The target is the bacterial NADH-quinone oxidoreductase subunit NuoE.

Target sequence: MKDAINEDKLSGIIEKYKDNPNATVAILQDIQEEYNYLPREAMTKVSKEFNIPLSRLLSVATFYSAFSLTPKGKHQINICLGTACHVRGGARIMNKVERELGIKRGETTEDLRFSLDEVRCLGCCGLAPVMVVGEDVHGKLSEDKVMSILEKYK

Starting minibinder sequence: NLSVEEIFDMAMVKKRKELKLAGKIVKKMSDETKVEVLGVLFKEIRKDLKKIIKKYGLSKKEILKLAYEFFVENLKKYVSEKVLRRIWKEYFQ

Co-folded model of the target and the binder:
């Protein structure tokens, strides 16, 4: 897929930060949330509009794993791999998803359907193991239910 | 020569995703559970902000303003203003 982006939405982000050109991280975060990654066209336009070297933008983008220079999947999967009481259950869920989707944590399926990430324990012990897909929370998850859940996300 | 805003943003990159995820998870739970679960993250963020204030000699007032805006922006879809102000008062006042 080409890096064709909605210019109106990018212009809105640029206008938001016109008076704060030092907000490099915040600018990239807004772009990431809008497009699910950092398109080359967006990075180039920000570089020109704020007179920021593209190399500096790329350095920030690659330093933080929260940013992606490549398209992310339509459905973001986050699996909690936290505290000792939850690690073993979450690890089995993560291993199942990695095996069935053919990707590792931090990666995206070839068809751009799913992106997979781990997240540390967020203090939600009563729901462990937890898998979050987009806005949907799947708690007290067993390994055998993983694929029936993921099949619903086309 | 980083601004206070850029130092804050850099310190909070990972916390933004975690805060939203925690908010999603507790959205349908009781107000008491929301306070308990999100309070852990508020306490961690408070500790992180104290460290950057000391390390960079930052204005506490400016950092607290940025922090309140940060919590509102990332939790408004998941918790009421009443719950958010309750947690804020406990950890930041």

All structures and binding changes here are computed predictions, not laboratory observations.

The first step is E18Y+Y78F. On helix 1, binder Glu18 lies against target Leu122 and forms a salt bridge with Arg120, while the binder's loop residue Tyr78 hydrogen-bonds to target Glu135. Carrying these edits, the binder is predicted to bind worse than the starting design, which remains the incumbent. Tyr18 touches target Val119 instead, and Phe78 has no lasting partner. Losing the charge pair is a plausible cause, though neither edit is isolated.

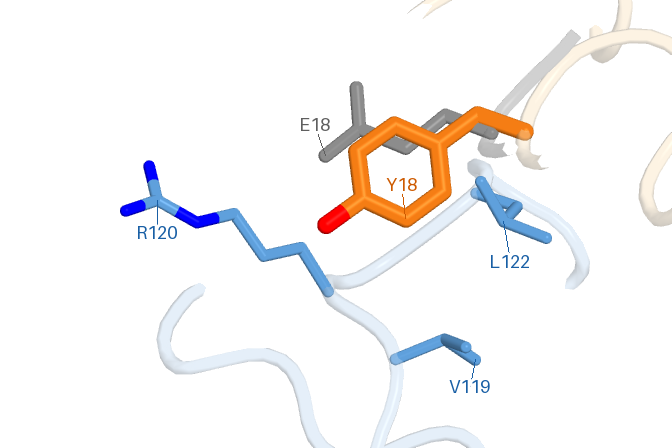
E18Y near target Val119, Arg120 and Leu122, with the old side chain gray, the new one orange and target residues blue. Only one of the repeated predictions is pictured each time, with dashes for its possible hydrogen bonds; a bond that most other predictions lack is treated as absent in the text.

S3T+E18W replaces the same glutamate along with binder Ser3, which grazes target Asn22. On assessment, the binder is predicted to underperform the incumbent by a wide margin. No reliable bound arrangement emerges, so contacts cannot explain the result, but a bulky, uncharged indole may be a poor substitute for the carboxylate.

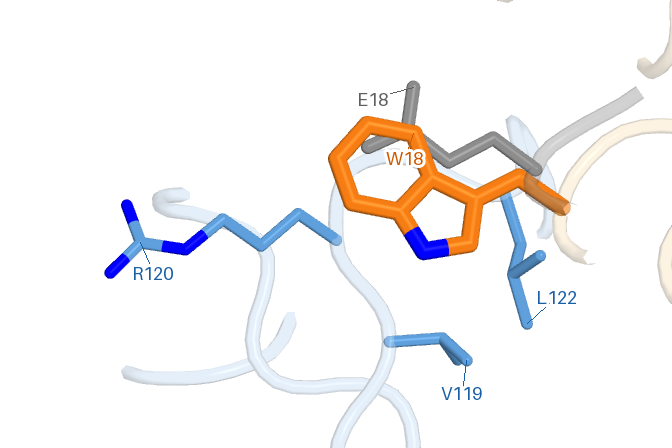
E18W with target Val119, Arg120 and Leu122.

M10L+E18D shortens that acid and changes binder Met10, which brushes target Val25 and Tyr64. Built from the incumbent, this variant is modelled as the weaker binder. Yet Asp18 keeps its links to target Arg120 and Leu122, and Leu10 settles against Val25 and Tyr64. The contacts do not explain the decline.

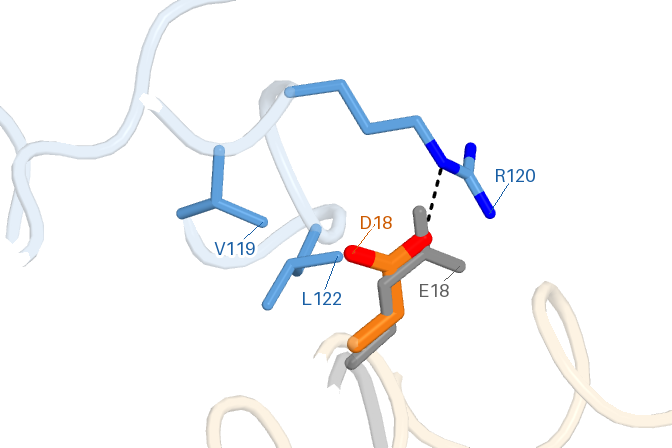
E18D with target Val119, Arg120 and Leu122.

Y78N alone replaces the binder tyrosine that hydrogen-bonds to target Glu135. Given this edit, predicted binding stays level, and the incumbent stands. The new asparagine makes no persistent target contact, which suggests that the hydrogen bond contributes little in this design.

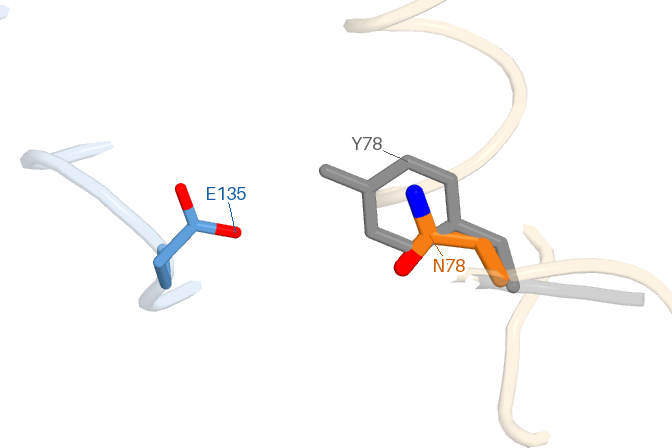
Y78N with target Glu135.

D9H+K14E changes helix 1, where binder Asp9 rests on target Val25 and binder Lys14 has no regular partner. The pair is predicted to help binding, and the variant becomes the incumbent. His9 meets target Ala26, and Glu14 hydrogen-bonds to the side chain and backbone of target Ser65. Binder Glu6 also trades its salt bridge with target Arg56 for contact with Ala23 and backbone hydrogen bonds at Thr24 and Val25. These polar links probably secure the helix, though neither edit can take sole credit. Notice that an unedited residue can change partners too.

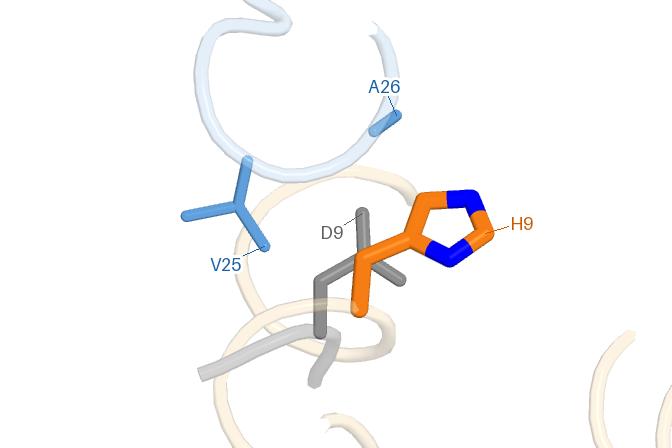
D9H with target Val25 and Ala26.

Next comes E6F+K24N. Binder Glu6 hydrogen-bonds to the target backbone from Thr24 to Ala26, while binder Lys24 pairs with target Glu135 and bonds to the backbone of Gly134. With both edits, the binder is expected to bind worse than the incumbent. Phe6 lies against target Thr24 and Val25, and Asn24 bonds to the backbone of target Glu135. A phenyl ring cannot reproduce a carboxylate's hydrogen bonds, which may account for the loss.

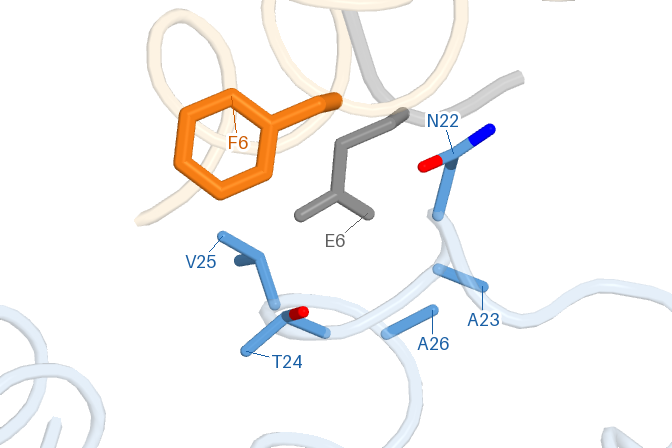
E6F with the target stretch from Asn22 to Ala26.

E6F+R16K again replaces that backbone-binding glutamate, now with binder Arg16, which touches target Gln29 and pairs with Glu33. Assessed computationally, this binder underperforms the incumbent. Lys16 preserves the salt bridge, but Phe6 reaches only target Asn22. Since both phenylalanine variants lose the backbone bonds, suspicion falls on their shared edit.

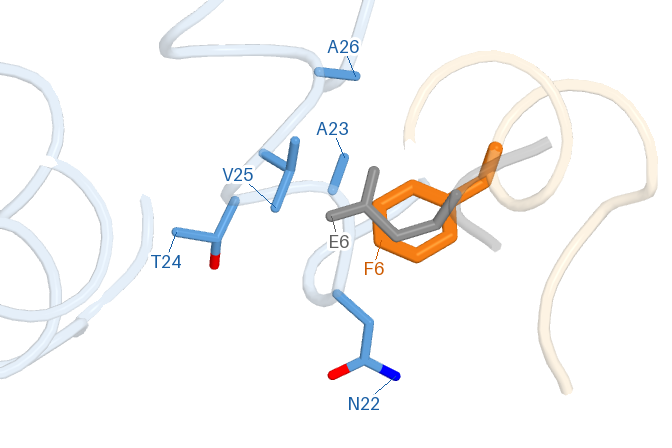
E6F with target Asn22, Ala23, Thr24, Val25 and Ala26.

K24I replaces the binder lysine that engages the charge of target Glu135 and the backbone of Gly134. The resulting variant is predicted to be the stronger binder and becomes the incumbent, retaining D9H+K14E. Ile24 rests against Glu135, binder Lys27 now bonds to that glutamate's backbone, and binder Tyr78 leans on it too. Closer packing may outweigh the lost salt bridge, since charges often pay heavily to shed water.

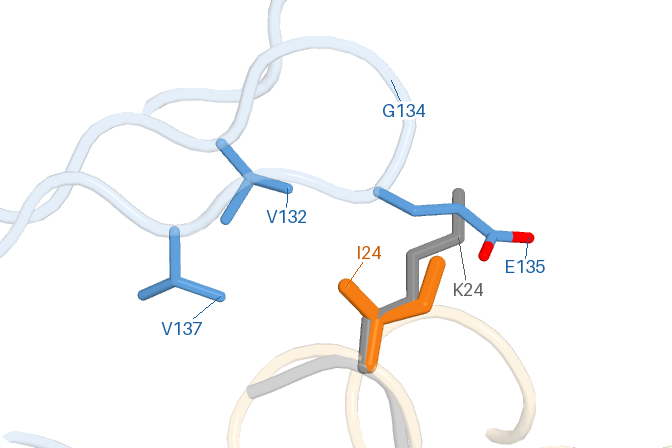
K24I with target Val132, Gly134, Glu135 and Val137.

N1G trims the binder's first residue, which only skims target Asn22. Modelled binding holds level with this edit, so it is not kept. Gly1 skims the same residue, suggesting that the side chain adds little here.

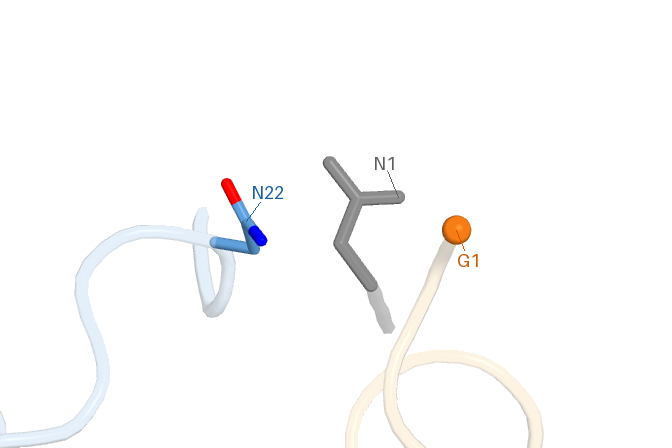
N1G with target Asn22.

N1G+L21T adds a change at binder Leu21, which sits on helix 1 among target Asn78, Val119, Leu122 and Val132. In the prediction, the pair hurts binding. Gly1 has no steady partner, Thr21 retains only Val119, and binder Glu18 loses target Leu122. Because N1G alone is neutral, L21T is the likely cause: threonine seems too small and polar for this largely hydrophobic patch.

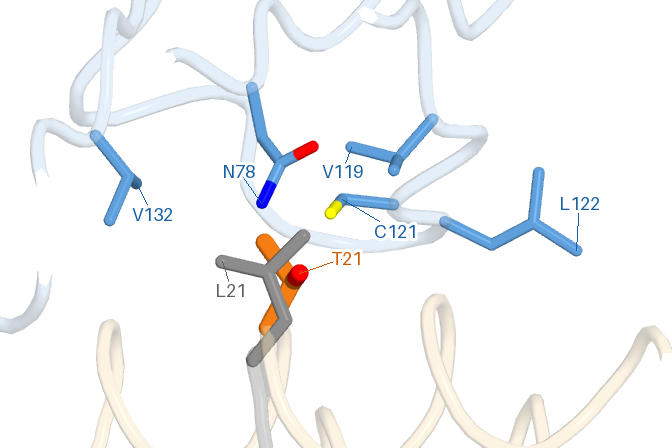
L21T with target Asn78, Val119, Cys121, Leu122 and Val132.

One helical turn along, I25A shrinks binder Ile25, which presses on target Cys124 and Val132. Carrying this edit, the binder is predicted to bind worse than the incumbent. Ala25 makes only glancing contacts, and binder Glu18 again loses target Leu122. A methyl group apparently cannot fill the space that isoleucine occupies.

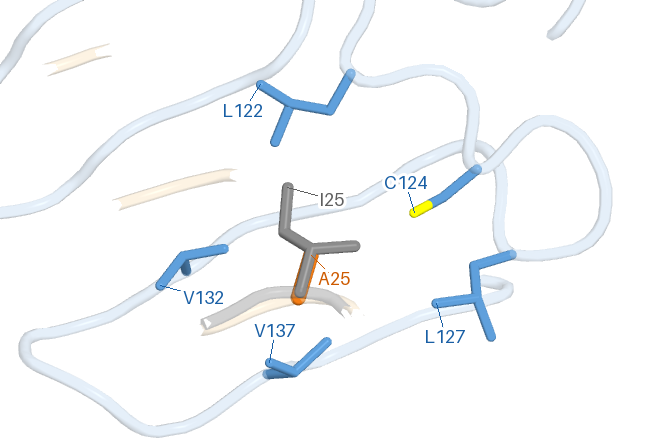
I25A with target Leu122, Cys124, Leu127, Val132 and Val137.

E18D+V37N alters the binder's partner for target Arg120 and its helix 2 residue Val37, which brushes target Leu122 and Gly123. On assessment, the binder is expected to perform like the incumbent, which stays. Asp18 keeps the salt bridge and Leu122 contact, while Asn37 bonds to the backbone of target Gly123. Aspartate thus seems tolerable in this setting, although the new bond could be masking a cost.

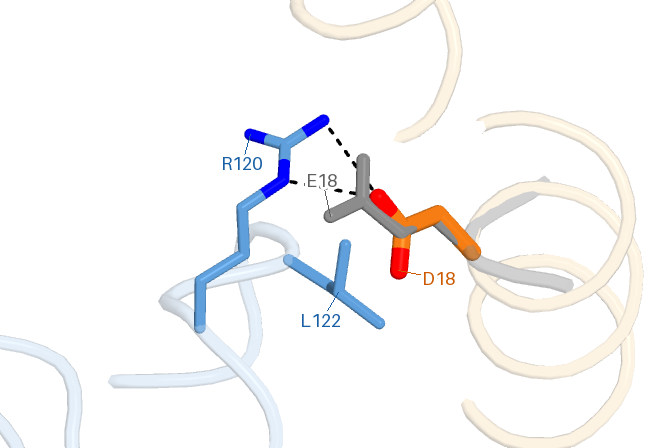
E18D with target Arg120 and Leu122.

K15R+D48E changes binder Lys15, close to the similarly charged target Arg120, and binder Asp48, which has no steady target contact. This variant is modelled as neither stronger nor weaker and is set aside. Arg15 still sits near Arg120, and Glu48 remains unengaged. Both edits preserve charge, so any repulsion presumably persists.

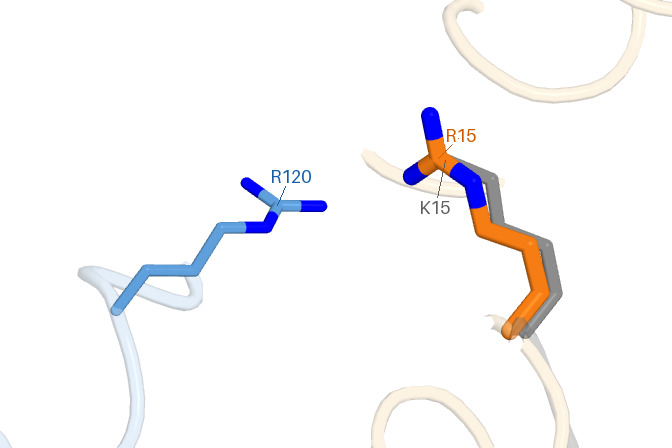
K15R with target Arg120.

E6L changes only binder Glu6, which touches target Ala23 and Val25 and bonds to the backbone from Thr24 to Ala26. Given this edit, predicted binding drops. Leu6 merely grazes target Asn22 and Val25, and binder Met10 loses its contact with Val25. This isolated edit supports what the phenylalanine variants suggest: the site favors a hydrogen-bond acceptor over hydrophobic bulk.

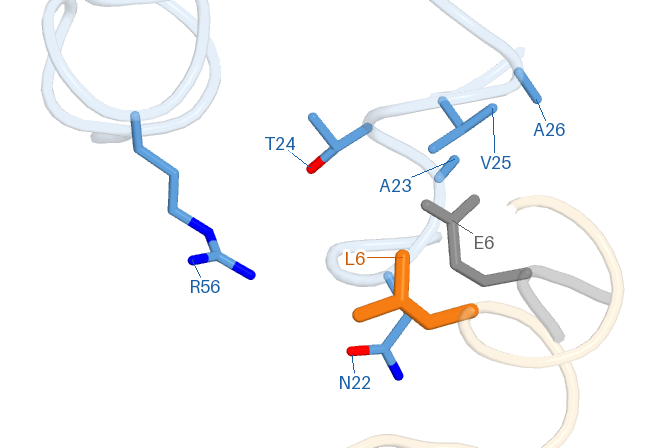
E6L with target Asn22 through Ala26 and Arg56.

N1T+V13I edits the binder's terminus, lightly touching target Asn22, and binder Val13, nestled against target Val25, Tyr64 and Phe67. The pair neither helps nor hurts computed binding and is not carried forward. Thr1 has no lasting contact, while Ile13 meets target Tyr64, Ala66 and Phe67. This aromatic patch appears to accept either branched side chain.

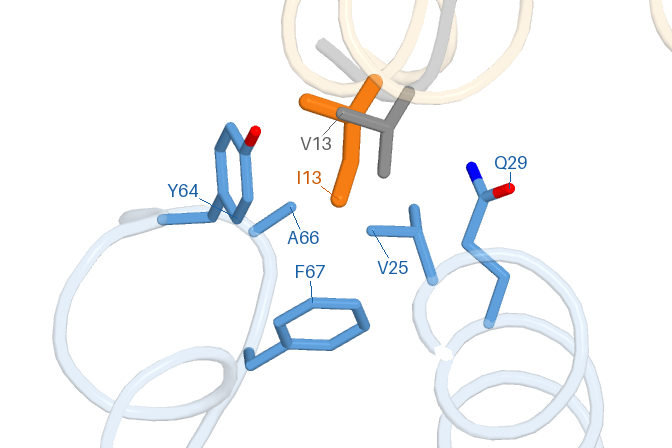
V13I with target Val25, Gln29, Tyr64, Ala66 and Phe67.

L2P replaces binder Leu2, another residue that just reaches target Asn22. With proline there, the binder is predicted to bind like the incumbent, which is retained. Pro2 makes no stable target contact, and its constrained backbone is probably harmless in this terminal loop.

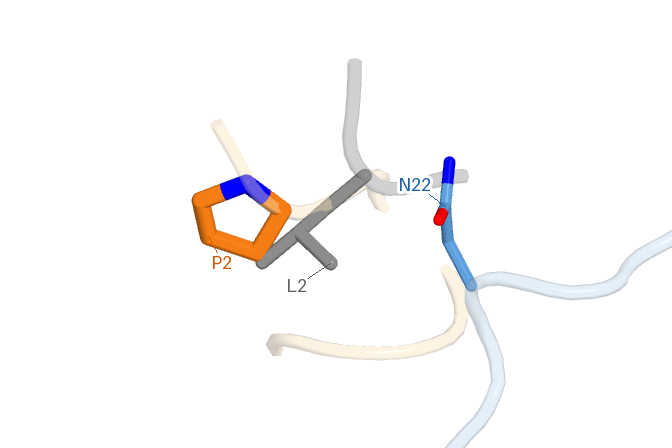
L2P with target Asn22.

E14D+L21N changes binder Glu14, bonded to target Ser65, and binder Leu21, seated among target Asn78, Val119, Leu122 and Val132. In the computed assessment, the binder underperforms the incumbent. Asp14 keeps the Ser65 side-chain bond but shifts its backbone bond to target Ala66. Asn21 bonds to target Asn78 and touches Val119, losing Leu122 and Val132. As with threonine, reduced hydrophobic contact is a likely cost, though E14D may contribute.

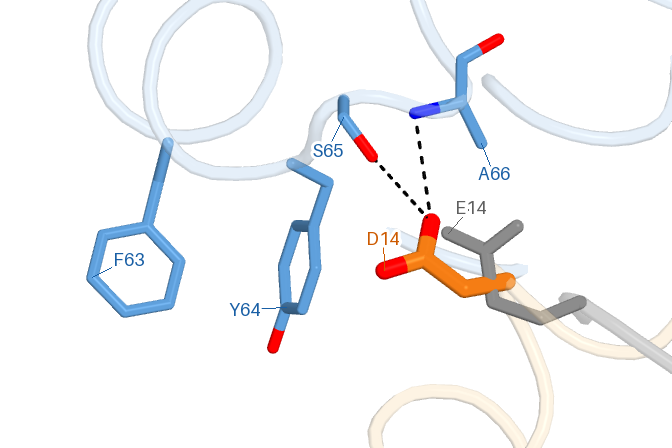
E14D with target Phe63, Tyr64, Ser65 and Ala66.

E14D+Y78V shortens the same partner of target Ser65 and replaces binder Tyr78, which rests on and bonds to target Glu135. Compared with the incumbent, this variant is the weaker predicted binder. Asp14 again bonds to target Ser65 and Ala66, Val78 disengages, and binder Lys27 and Lys77 lose their links to Glu135. The neutral Y78N result hints that E14D matters, but it comes from an earlier incumbent, so either edit could be responsible.

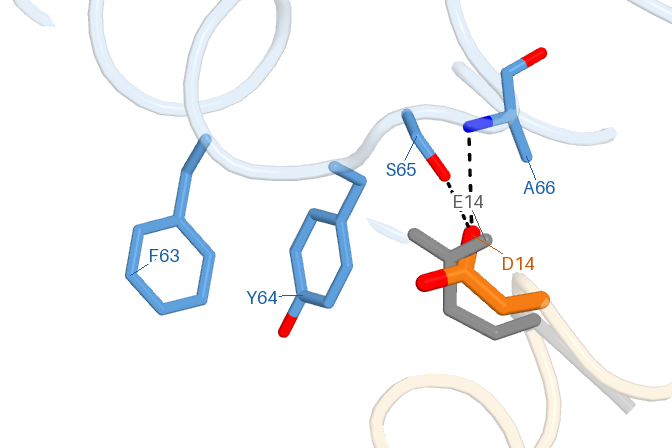
E14D with the target stretch from Phe63 to Ala66.

The best design overall is D9H+K14E+K24I, which has a confidently modelled interface and is predicted to bind better than the start.

Final sequence: NLSVEEIFHMAMVEKRKELKLAGIIVKKMSDETKVEVLGVLFKEIRKDLKKIIKKYGLSKKEILKLAYEFFVENLKKYVSEKVLRRIWKEYFQ

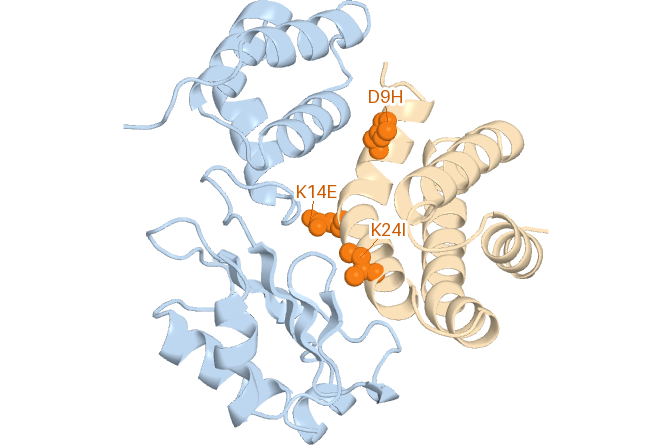
The whole final complex, with the target pale blue, the binder pale orange and the side chains from D9H+K14E+K24I as orange spheres.

Against this target, the predictions favor an interface carried mainly by binder helix 1. They favor sizeable hydrophobic side chains at binder positions 21 and 25, covering target Val119, Leu122, Cys124 and Val132, and isoleucine over lysine at position 24, beside target Glu135. They also favor glutamate at binder position 6 for the target backbone at Thr24 to Ala26, glutamate at 14 for target Ser65 (introduced together with binder His9), and an acid at 18 for target Arg120. Binder position 13 accepts valine or isoleucine, and the first two residues tolerate the changes tried. The edits to avoid, by these predictions, are hydrophobic replacements at 6, aromatic rings at 18, small polar residues at 21, alanine at 25 and, less certainly, a shorter acid at 14.